Designing an antibody Fv against Clostridium sporulation protein YabP

The target is YabP, with the sequence: MEENITRSEKSELKLEDRRVLTVTGVLEVINFDEEKINLNTILGALQILGECLKINKIDVKDGNVSISGKIKALNYKTHQKKKRKKLSIFKRLQKRD

The starting Fv, numbered sequentially along its heavy (H:) and light (L:) chains, is: VH: EVQLVESGGGLVQPKGSLKLSCAASGFTFSDYSMNWVRQAPGKGLEWVARIVFLAGKWVTYYADSVKDRFTISRDDSQSMLYLQMNNLKTEDTAMYYCVRSSRGYWGQGTSVTVSS VL: DIQMTQSPASLSASVGETVTITCRASGNNYWELAWFQQKQGKSPQLLVYNLNTLKDGVPSRFSGSGSGTQYSLKINSLQPEDFGSYYCQHQSLNSWTFGGGTKLEIK

This is the structural model for those sequences.
């Protein structure tokens, strides 16, 4: 008996005016700063390069990440698709004192 | 010109407290994540703490060696970064650097000596 | 939880030689590798970021390379001002990790 709990079976990029980027199929936010954001996606690792980059929203249910800033480049690293993982992004964002 | 100027270092006894400051200028401070990095005399670089803007709020992270003793904070209206250091140990003796997350800009450091 | 193992710990070389310093990551670091130079008594200075991008003003005799878990900083035709300590660095979501450093000394 299989339960269909996978939210996104594809990964999409929506880029508006090179200022707002929405990425779906995100498994993990690997690291980031104001000039780069590295994401694990179901299509492999994705590097986003730019200026004044900010992660505005993270939707853990759907694996959606919203990014703003001046987008300069979008680079996929890997030819291998990653196996599905639990979305663990929320645990890393909820650091407590 | 980007500038980061640390202050507040000094000599302090073990179990004491000290608050470091970093004055930032030459850039829009509120747009940038910030770090503290330290270097013990004759040793390598050790990351201490970071404050980053993530999903609508400032989030803090700490090295295991300082967790629950040190607190990084910022005041964007004054372009200031802080490091509150409590329950200090001799192994906290180091030069402390304020570093902008882009890593191209380091302050000149402020020296902390923890000695009995 | 990426650890950075930097080698060698010290290196002696003459002006005009080419040297390579290596850094091994314990896991995939996703292009997130930088190199810093620190001269005695000074703050570190960024040389290379994003694996192989030179910071503005850094001489072209410096180059970064690597893939997977193995990374290198190459310095061609050493100059007197290149002697000092070098550190690799990785940035993760919640931490920075520096390599142990390489002290480059004049032979």
């Amino acid at each position: 008996m299989e339960e269909n709990i996978t939210r996104s079976e594809k990964s999409e990029l929506k880029l508006e005016d090179r200022r707002v980027l929405t990425v779906t199929g995100v498994l993990e936010v690997i690291n980031f700063d104001e000039e780069k954001i590295n994401l694990n996606t179901i299509l492999g690792a994705l590097q986003i390069l730019g200026e004044c980059l900010k992660i505005n929203k993270i939707d853990v249910k759907d694996g959606n990440v919203s990014i703003s800033g001046k987008i300069k480049a979008l680079n996929y690293k890997t030819h291998q698709k990653k196996k599905r993982k639990k979305l663990s992004i929320f645990k890393r964002l909820q650091k407590r004192d | 010109e980007v500038q980061l100027v640390e202050s507040g270092g000094g000599l302090v006894q073990p179990k004491g407290s000290l608050k470091l400051s970093c004055a930032a200028s030459g850039f829009t401070f509120s747009d940038y994540s910030m770090n503290w990095v330290r270097q013990a005399p004759g040793k390598g670089l050790e990351w201490v703490a970071r404050i980053v803007f993530l999903a609508g709020k400032w989030v803090t992270y700490y090295a295991d060696s300082v967790k629950d003793r040190f607190t990084i904070s910022r005041d964007d209206s004054q372009s200031m970064l802080y490091l509150q250091m409590n329950n200090l140990k001799t192994e906290d003796t180091a030069m402390y650097y304020c570093v902008r997350s882009s890593r191209g800009y380091w302050g000149q450091g402020t020296s902390v000596t923890v000695s009995s | 939880d990426i650890q950075m193992t930097q080698s060698p710990a010290s290196l002696s070389a003459s002006v005009g030689e080419t040297v390579t310093i290596t850094c091994r990551a314990s896991g995939n670091n996703y292009w997130e590798l930088a190199w810093f130079q620190q001269k005695q008594g000074k703050s570190p200075q960024l040389l290379v970021y994003n694996l192989n991008t030179l910071k503005d003003g850094v001489p072209s005799r410096f180059s970064g390379s690597g893939s997977g878990t193995q990374y290198s900083l190459k310095i061609n035709s050493l100059q007197p001002e290149d002697f000092g300590s070098y550190y690799c660095q990785h940035q993760s979501l919640n931490s920075w990790t520096f390599g142990g450093g390489t002290k480059l000394e004049i032979k």

All structures and binding effects described here are computed predictions, not experimental measurements.

Variant 1. What happens when the starting design, our first baseline, takes the changes H:D31Y, H:L54G, L:N50D and L:N94I?

Result: Predicted binding is weaker, and the baseline stays. In CDR-H2, H:Leu54 lies against target Phe32, Ile55, Ile58 and Leu93, whereas glycine only grazes Phe32. H:Tyr31 trades a salt bridge to target Lys54 for contact with Cys52. L:Asp50 gains a salt bridge to target Lys36, and L:Ile94 reaches target Arg92. Uncovering the hydrophobic patch is a plausible cost, though no change is isolated.

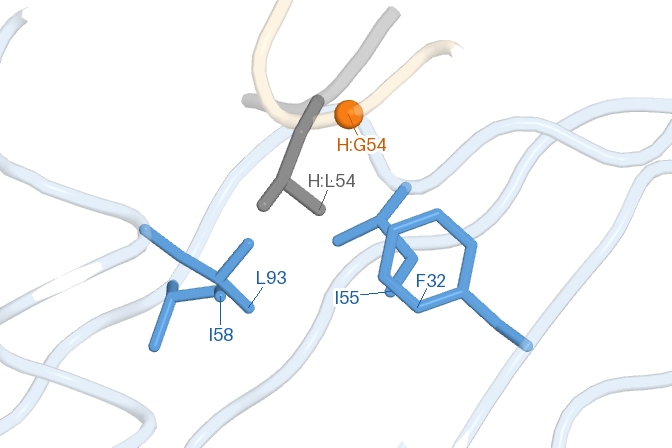
H:L54G beside target Phe32, Ile55, Ile58 and Leu93, with the old side chain gray, the new residue orange and the target blue. Only one of the repeated predictions is pictured each time, with dashes for its possible hydrogen bonds; some don't hold up in repeat predictions, and the text doesn't count them.

Variant 2. How does H:V52F, in CDR-H2, fare alone?

Result: It outperforms the baseline in silico and takes its place. Both valine and phenylalanine touch target Phe32, but the larger aromatic side chain probably covers that ring more fully. The gain comes even though H:Leu54 loses target Leu93 and L:Tyr30 loses a hydrogen bond to target Lys82.

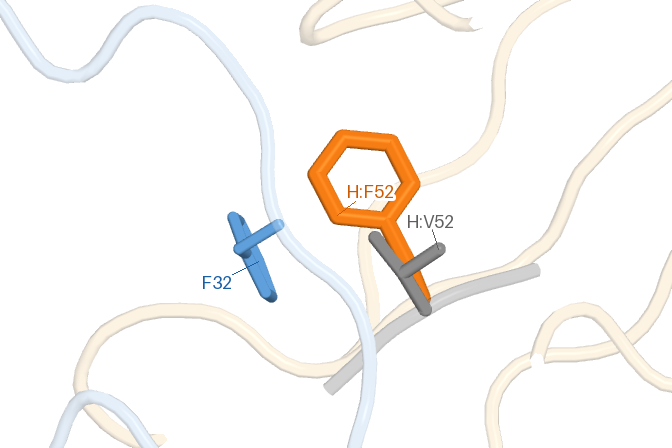
H:V52F next to target Phe32.

Variant 3. What do L:E32K in CDR-L1 and L:N50I in CDR-L2 do together?

Result: They are predicted to impair binding severely and are dropped. L:Glu32 forms a salt bridge with target Lys36, hydrogen-bonds to Asn38 and touches Asn31. Lysine exchanges all of this for contact with target Ile30. L:Ile50 rests against target Lys36 as asparagine does, so the charge reversal is the likelier cause.

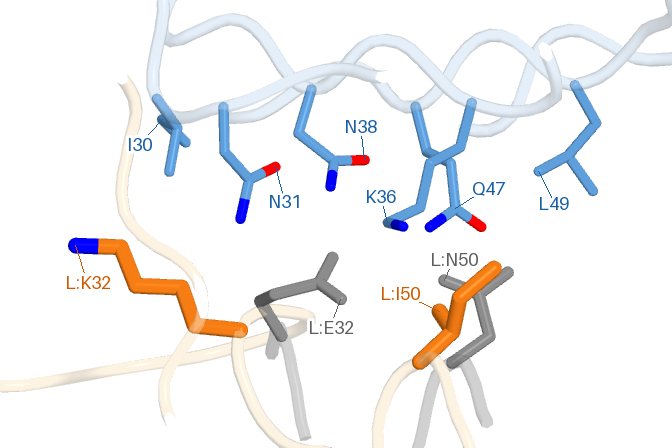
L:E32K and L:N50I among target Ile30, Asn31, Lys36 and Asn38.

Variant 4. Where does the combination of H:F52Y, H:G56N, H:R103N and L:N50D land?

Result: It scores about level with the baseline and is not kept. H:Tyr52 preserves the aromatic contact with target Phe32, and H:Asn56 remains marginal. In CDR-H3, H:Asn103 replaces a salt bridge to target Glu35 with a hydrogen bond, while L:Asp50 pairs with target Lys36 and hydrogen-bonds to Gln47. These effects may cancel, or each may be small.

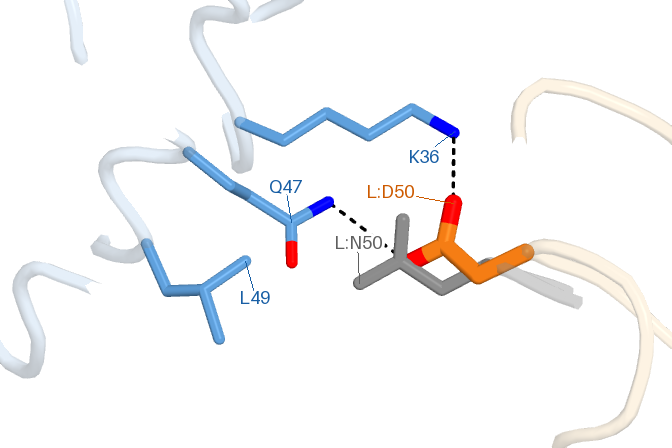
L:N50D with target Lys36, Gln47 and Leu49.

Variant 5. What follows from H:L54K, H:S102F, L:W31V and L:L93V?

Result: The variant scores far below the baseline and is discarded. It cannot be placed reliably on the target, so only the old contacts offer clues. A charge replaces H:Leu54 at the hydrophobic patch, and a bulky ring replaces H:Ser102 beside target Asp33 and Glu35. Smaller valines replace L:Trp31, which touches target Ala45 and Lys77, and L:Leu93, which touches target Phe32. Any of these could spoil the fit.

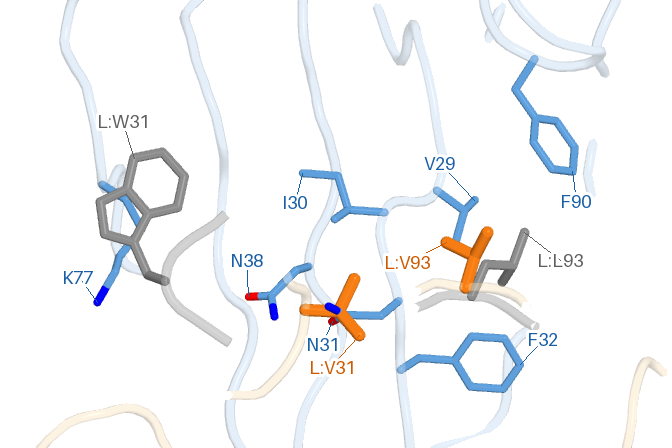
L:L93V and L:W31V superimposed on the baseline pose, near target Ile30, Phe32, Asn38 and Lys77.

Variant 6. How do H:F53M in CDR-H2 and L:N50Q in CDR-L2 compare with the baseline?

Result: Predicted binding is essentially unchanged, and the baseline stands. Either side chain at H:53 only brushes target Phe32, and L:Gln50, a longer amide, meets target Lys36 much as asparagine does.

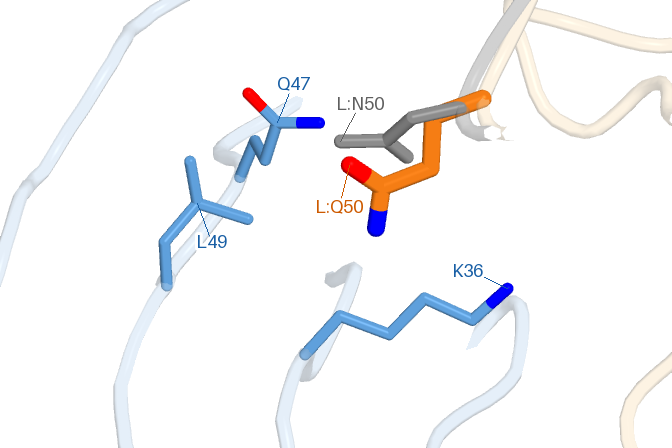
L:N50Q with target Lys36, Gln47 and Leu49.

Variant 7. What does L:N50D do by itself?

Result: It roughly ties with the baseline in silico and is left out. The aspartate forms a salt bridge with target Lys36, but H:Arg103 loses its own bridge to target Glu35 and sits near the like charge of Lys36. One ion pair appears to be gained at the expense of another.

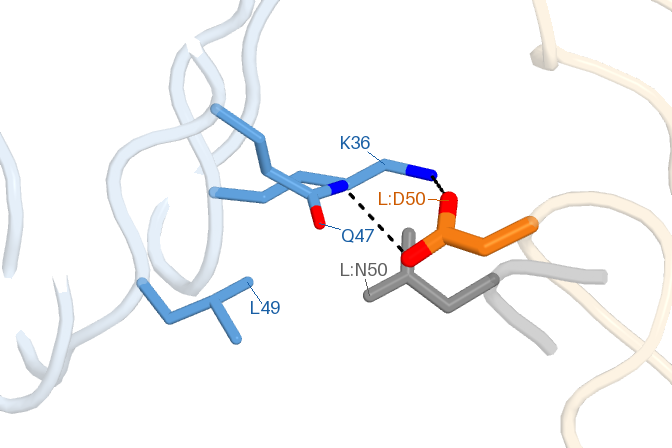
L:N50D near target Lys36, Gln47 and Leu49.

Variant 8. What is the effect of H:Y32N, H:S101V, H:S102H and L:Y30I?

Result: Predicted binding is much weaker, so none is retained. In CDR-L1, L:Tyr30 touches target Ile30, while isoleucine finds no lasting partner. H:Asn32 still meets target Glu34, H:Val101 stays peripheral, and H:His102 gains a hydrogen bond to target Glu35. Losing the tyrosine rings or crowding CDR-H3 may be responsible, but the contacts do not fully explain so large a drop.

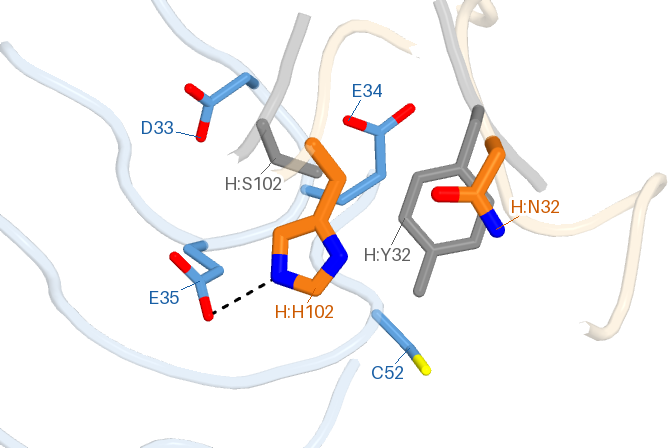
H:S102H and H:Y32N beside target Asp33, Glu34, Glu35 and Cys52.

Variant 9. How does the design respond to H:F52M and H:S102D?

Result: It underperforms in silico, and the baseline holds. H:Met52 still contacts target Phe32, though without a ring. In CDR-H3, H:Asp102 puts a negative charge near target Glu35, and H:Arg103 switches its salt bridge from that residue to target Asp33. H:Arg50 also loses its hydrogen bond to the backbone of target Phe32. Both repulsion and poorer ring coverage could contribute.

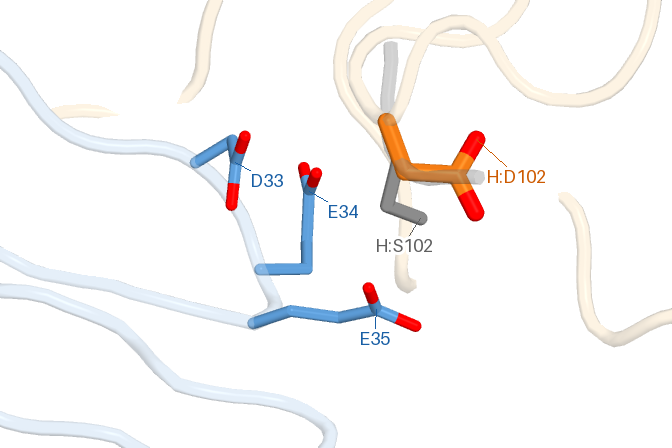
H:S102D with target Asp33, Glu34 and Glu35.

Variant 10. What comes of pairing H:R103G in CDR-H3 with L:N50Q?

Result: The pair is predicted to improve binding and enters the baseline. Glycine gives up the salt bridge to target Glu35, and L:Gln50 only skims target Lys36, Gln47 and Leu49. Elsewhere, L:Tyr30 gains a hydrogen bond to target Asn40, and H:Tyr61 reaches target Arg92. Because L:N50Q is part of the neutral variant 6, removing the bulky arginine may be what lets the loops settle, although that change is not tested alone.

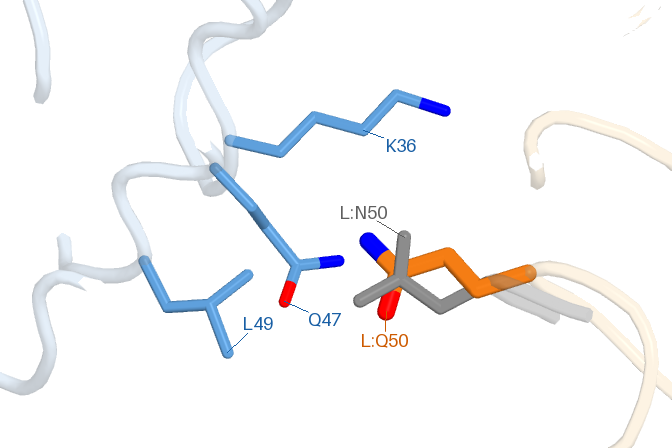
L:N50Q beside target Lys36, Gln47 and Leu49.

Variant 11. How do H:Y32W, H:L54M, H:S101F and L:S92V fare?

Result: They score far below the baseline and are set aside. H:Trp32 touches target Glu35 as well as Glu34, and H:Met54 keeps the partners of leucine. H:Phe101 loses serine's faint contact with target Asp33 and Glu34, and L:Val92 stays marginal in CDR-L3. Nearby, L:Gln91 loses a hydrogen bond to target Lys36, and H:Ser102 parts from target Glu35. These modest shifts hardly explain the loss, though added bulk may strain the loops.

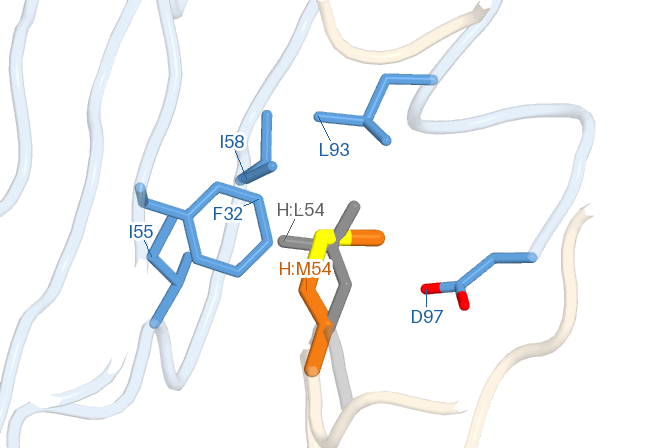
H:L54M among target Phe32, Ile55, Ile58 and Leu93.

Variant 12. What happens with H:S33G, H:S101Y, H:S102N and L:E32Q?

Result: The variant underperforms heavily in silico and is not adopted. Its position on the target is too uncertain to assign contacts. In the baseline, H:Ser33 of CDR-H1 holds target Glu34 through both backbone and side chain, and glycine lacks the hydroxyl. L:Gln32 lacks the charge that pairs with target Lys36. Those losses are reasonable suspects, as are the larger residues in CDR-H3.

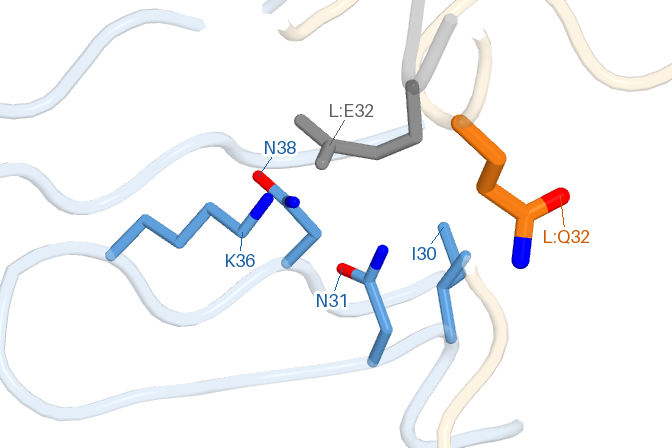
L:E32Q superimposed on the baseline pose, near target Ile30, Asn31, Lys36 and Asn38.

Variant 13. Where do H:S102Y in CDR-H3 and L:W31E in CDR-L1 take the design?

Result: Predicted binding is far weaker, and both are dropped. L:Trp31 spreads across target Asn38, Ala45, Leu46, Gln47 and Lys77 and hydrogen-bonds to Asn38. Glutamate scarcely reaches Lys77, and neighbouring L:Tyr30 lets go of target Asn40. H:Tyr102 keeps serine's partners and adds a hydrogen bond to target Glu35, so the missing indole surface is the more evident explanation.

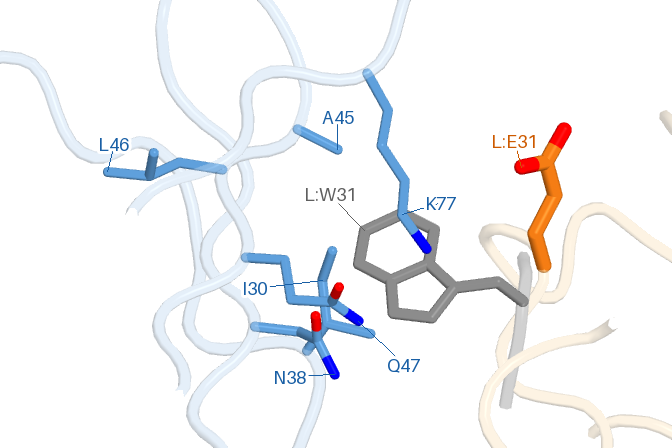
L:W31E with target Asn38, Ala45, Leu46, Gln47 and Lys77.

Variant 14. What does the single CDR-L1 change L:N29L do?

Result: It is predicted to impair binding and is not kept. Neither side chain has a stable target contact. However, L:Tyr30 loses target Asn40 and H:Tyr61 loses target Arg92, while L:Gln50 and L:Gln91 gain hydrogen bonds. The effect seems indirect, perhaps because asparagine helps shape the loop.

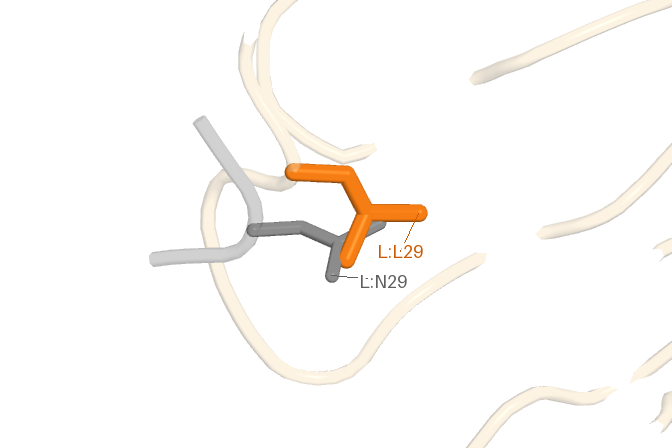
L:N29L, with no target residue close enough to draw.

Variant 15. And what if H:D31M, in CDR-H1, accompanies L:N29L?

Result: This variant also scores below the baseline, which stays. H:Met31 settles against target Cys52, whereas aspartate only grazes target Glu34 and Lys54. The contacts with target Asn40 and Arg92 disappear again, suggesting that methionine does not offset the cost of L:N29L.

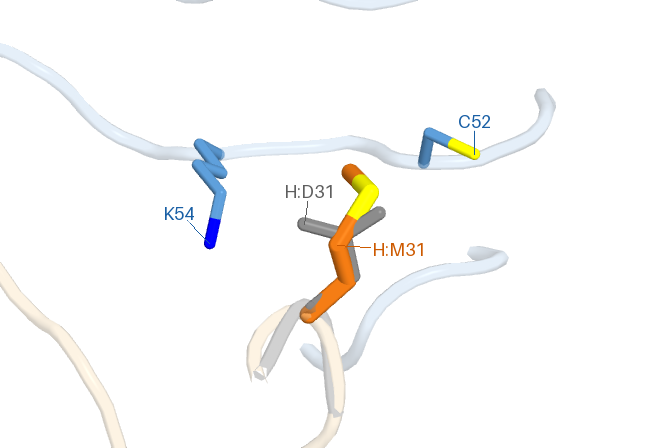
H:D31M beside target Cys52 and Lys54.

Variant 16. What is the outcome of H:D31M, H:M34F, H:F53M and H:G104K?

Result: Predicted binding is stronger, and all four join the baseline. In CDR-H3, H:Lys104 forms a salt bridge with target Glu35 where glycine offers no contact. H:Ser101 and H:Ser102 gain hydrogen bonds to target Glu34 and Asp33, respectively, although H:Ser102 loses some packing. H:Met31 meets target Cys52, H:Phe34 stays off the target, and H:Met53 remains marginal. A better match to the acidic stretch is an appealing explanation, but the credit belongs to the set.

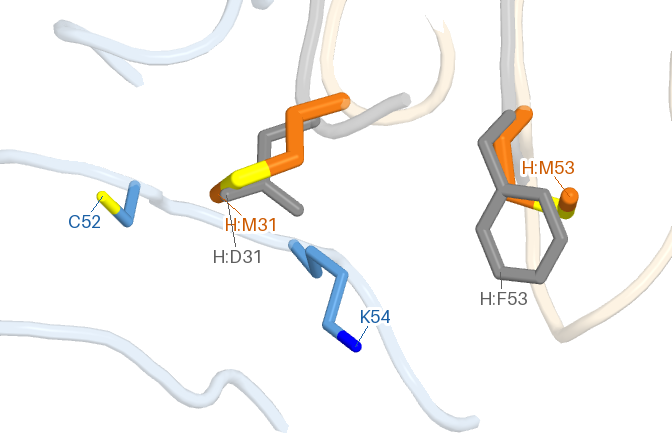
H:D31M and H:F53M near target Cys52 and Lys54.

Variant 17. How do H:W58Y in CDR-H2 and L:L54F in CDR-L2 perform?

Result: They make no appreciable difference to predicted binding and are not carried forward. Neither position engages the target consistently before or after, which probably explains the tolerance.

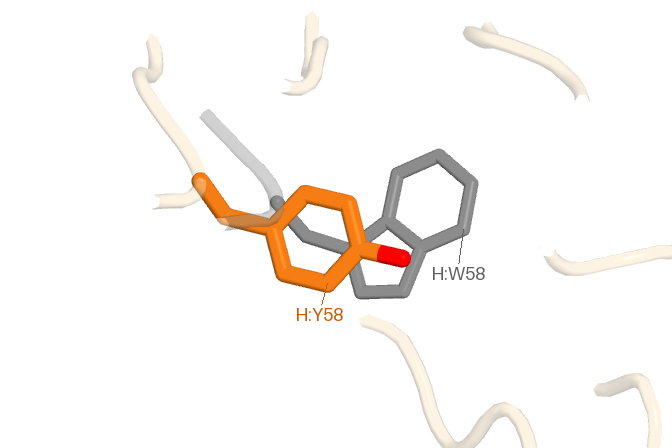
H:W58Y, with no target residue within drawing range.

Variant 18. What do H:Y32R, H:F52A, L:W31F and L:S92A bring?

Result: The variant underperforms in silico, leaving the baseline in place. L:Phe31 keeps contact with target Asn38 and Ala45, but loses tryptophan's hydrogen bond and its reach to Leu46, Gln47 and Lys77. H:Ala52 still touches target Phe32 with a much smaller side chain. H:Arg32 stays against target Glu34, and L:Ala92 remains peripheral. Reduced aromatic surface is a likely cost.

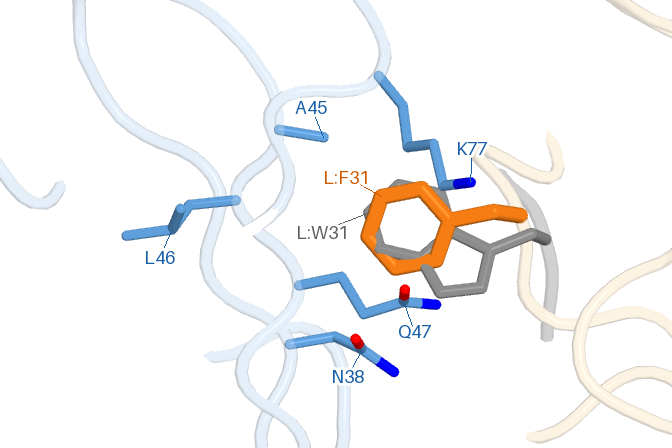
L:W31F with target Asn38, Ala45, Leu46, Gln47 and Lys77.

The best design overall is variant 16, whose predicted binding is far stronger than that of the start and whose interface is modelled with confidence. It carries H:D31M, H:M34F, H:V52F, H:F53M, H:R103G, H:G104K and L:N50Q.

Its sequence is: VH: EVQLVESGGGLVQPKGSLKLSCAASGFTFSMYSFNWVRQAPGKGLEWVARIFMLAGKWVTYYADSVKDRFTISRDDSQSMLYLQMNNLKTEDTAMYYCVRSSGKYWGQGTSVTVSS VL: DIQMTQSPASLSASVGETVTITCRASGNNYWELAWFQQKQGKSPQLLVYQLNTLKDGVPSRFSGSGSGTQYSLKINSLQPEDFGSYYCQHQSLNSWTFGGGTKLEIK

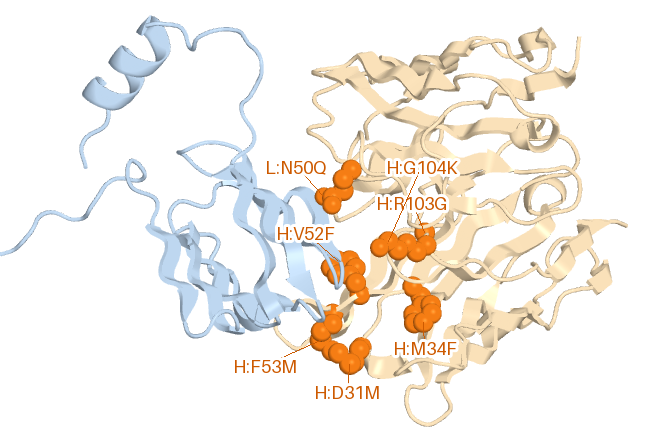
The final complex, with the target pale blue, the binder pale orange and side chains that differ from the start as orange spheres.

Against YabP, the predictions favor generous hydrophobic cover for target Phe32 and Ile55. An aromatic ring at H:52 has the most direct support, since H:V52F is the only gain traced to a single change. H:Leu54 and L:Leu93 complete the cover, flanked by backbone hydrogen bonds from H:Ala55 to target Ile55 and from L:Leu93 to target Ile30.

In CDR-L1, they favor a broad tryptophan at L:31 over target Asn38 and Ala45, an acid at L:32 facing target Lys36, and tyrosine at L:30, with L:Asn29 retained beside it. The target's acidic Asp33, Glu34 and Glu35 appear best served by small hydrogen-bond donors, the serines at H:33, H:101 and H:102, together with lysine at H:104. Most of these preferences are inferred from grouped changes.

The predictions disfavor designs that put like charges beside target Lys36 or Glu35, shrink the main hydrophobic side chains, or add bulk at H:101 and H:102, although that bulk is never tested alone. They also caution against judging by salt bridges: L:N50D adds one without a predicted gain, and the design carrying H:R103G scores above its baseline despite losing one.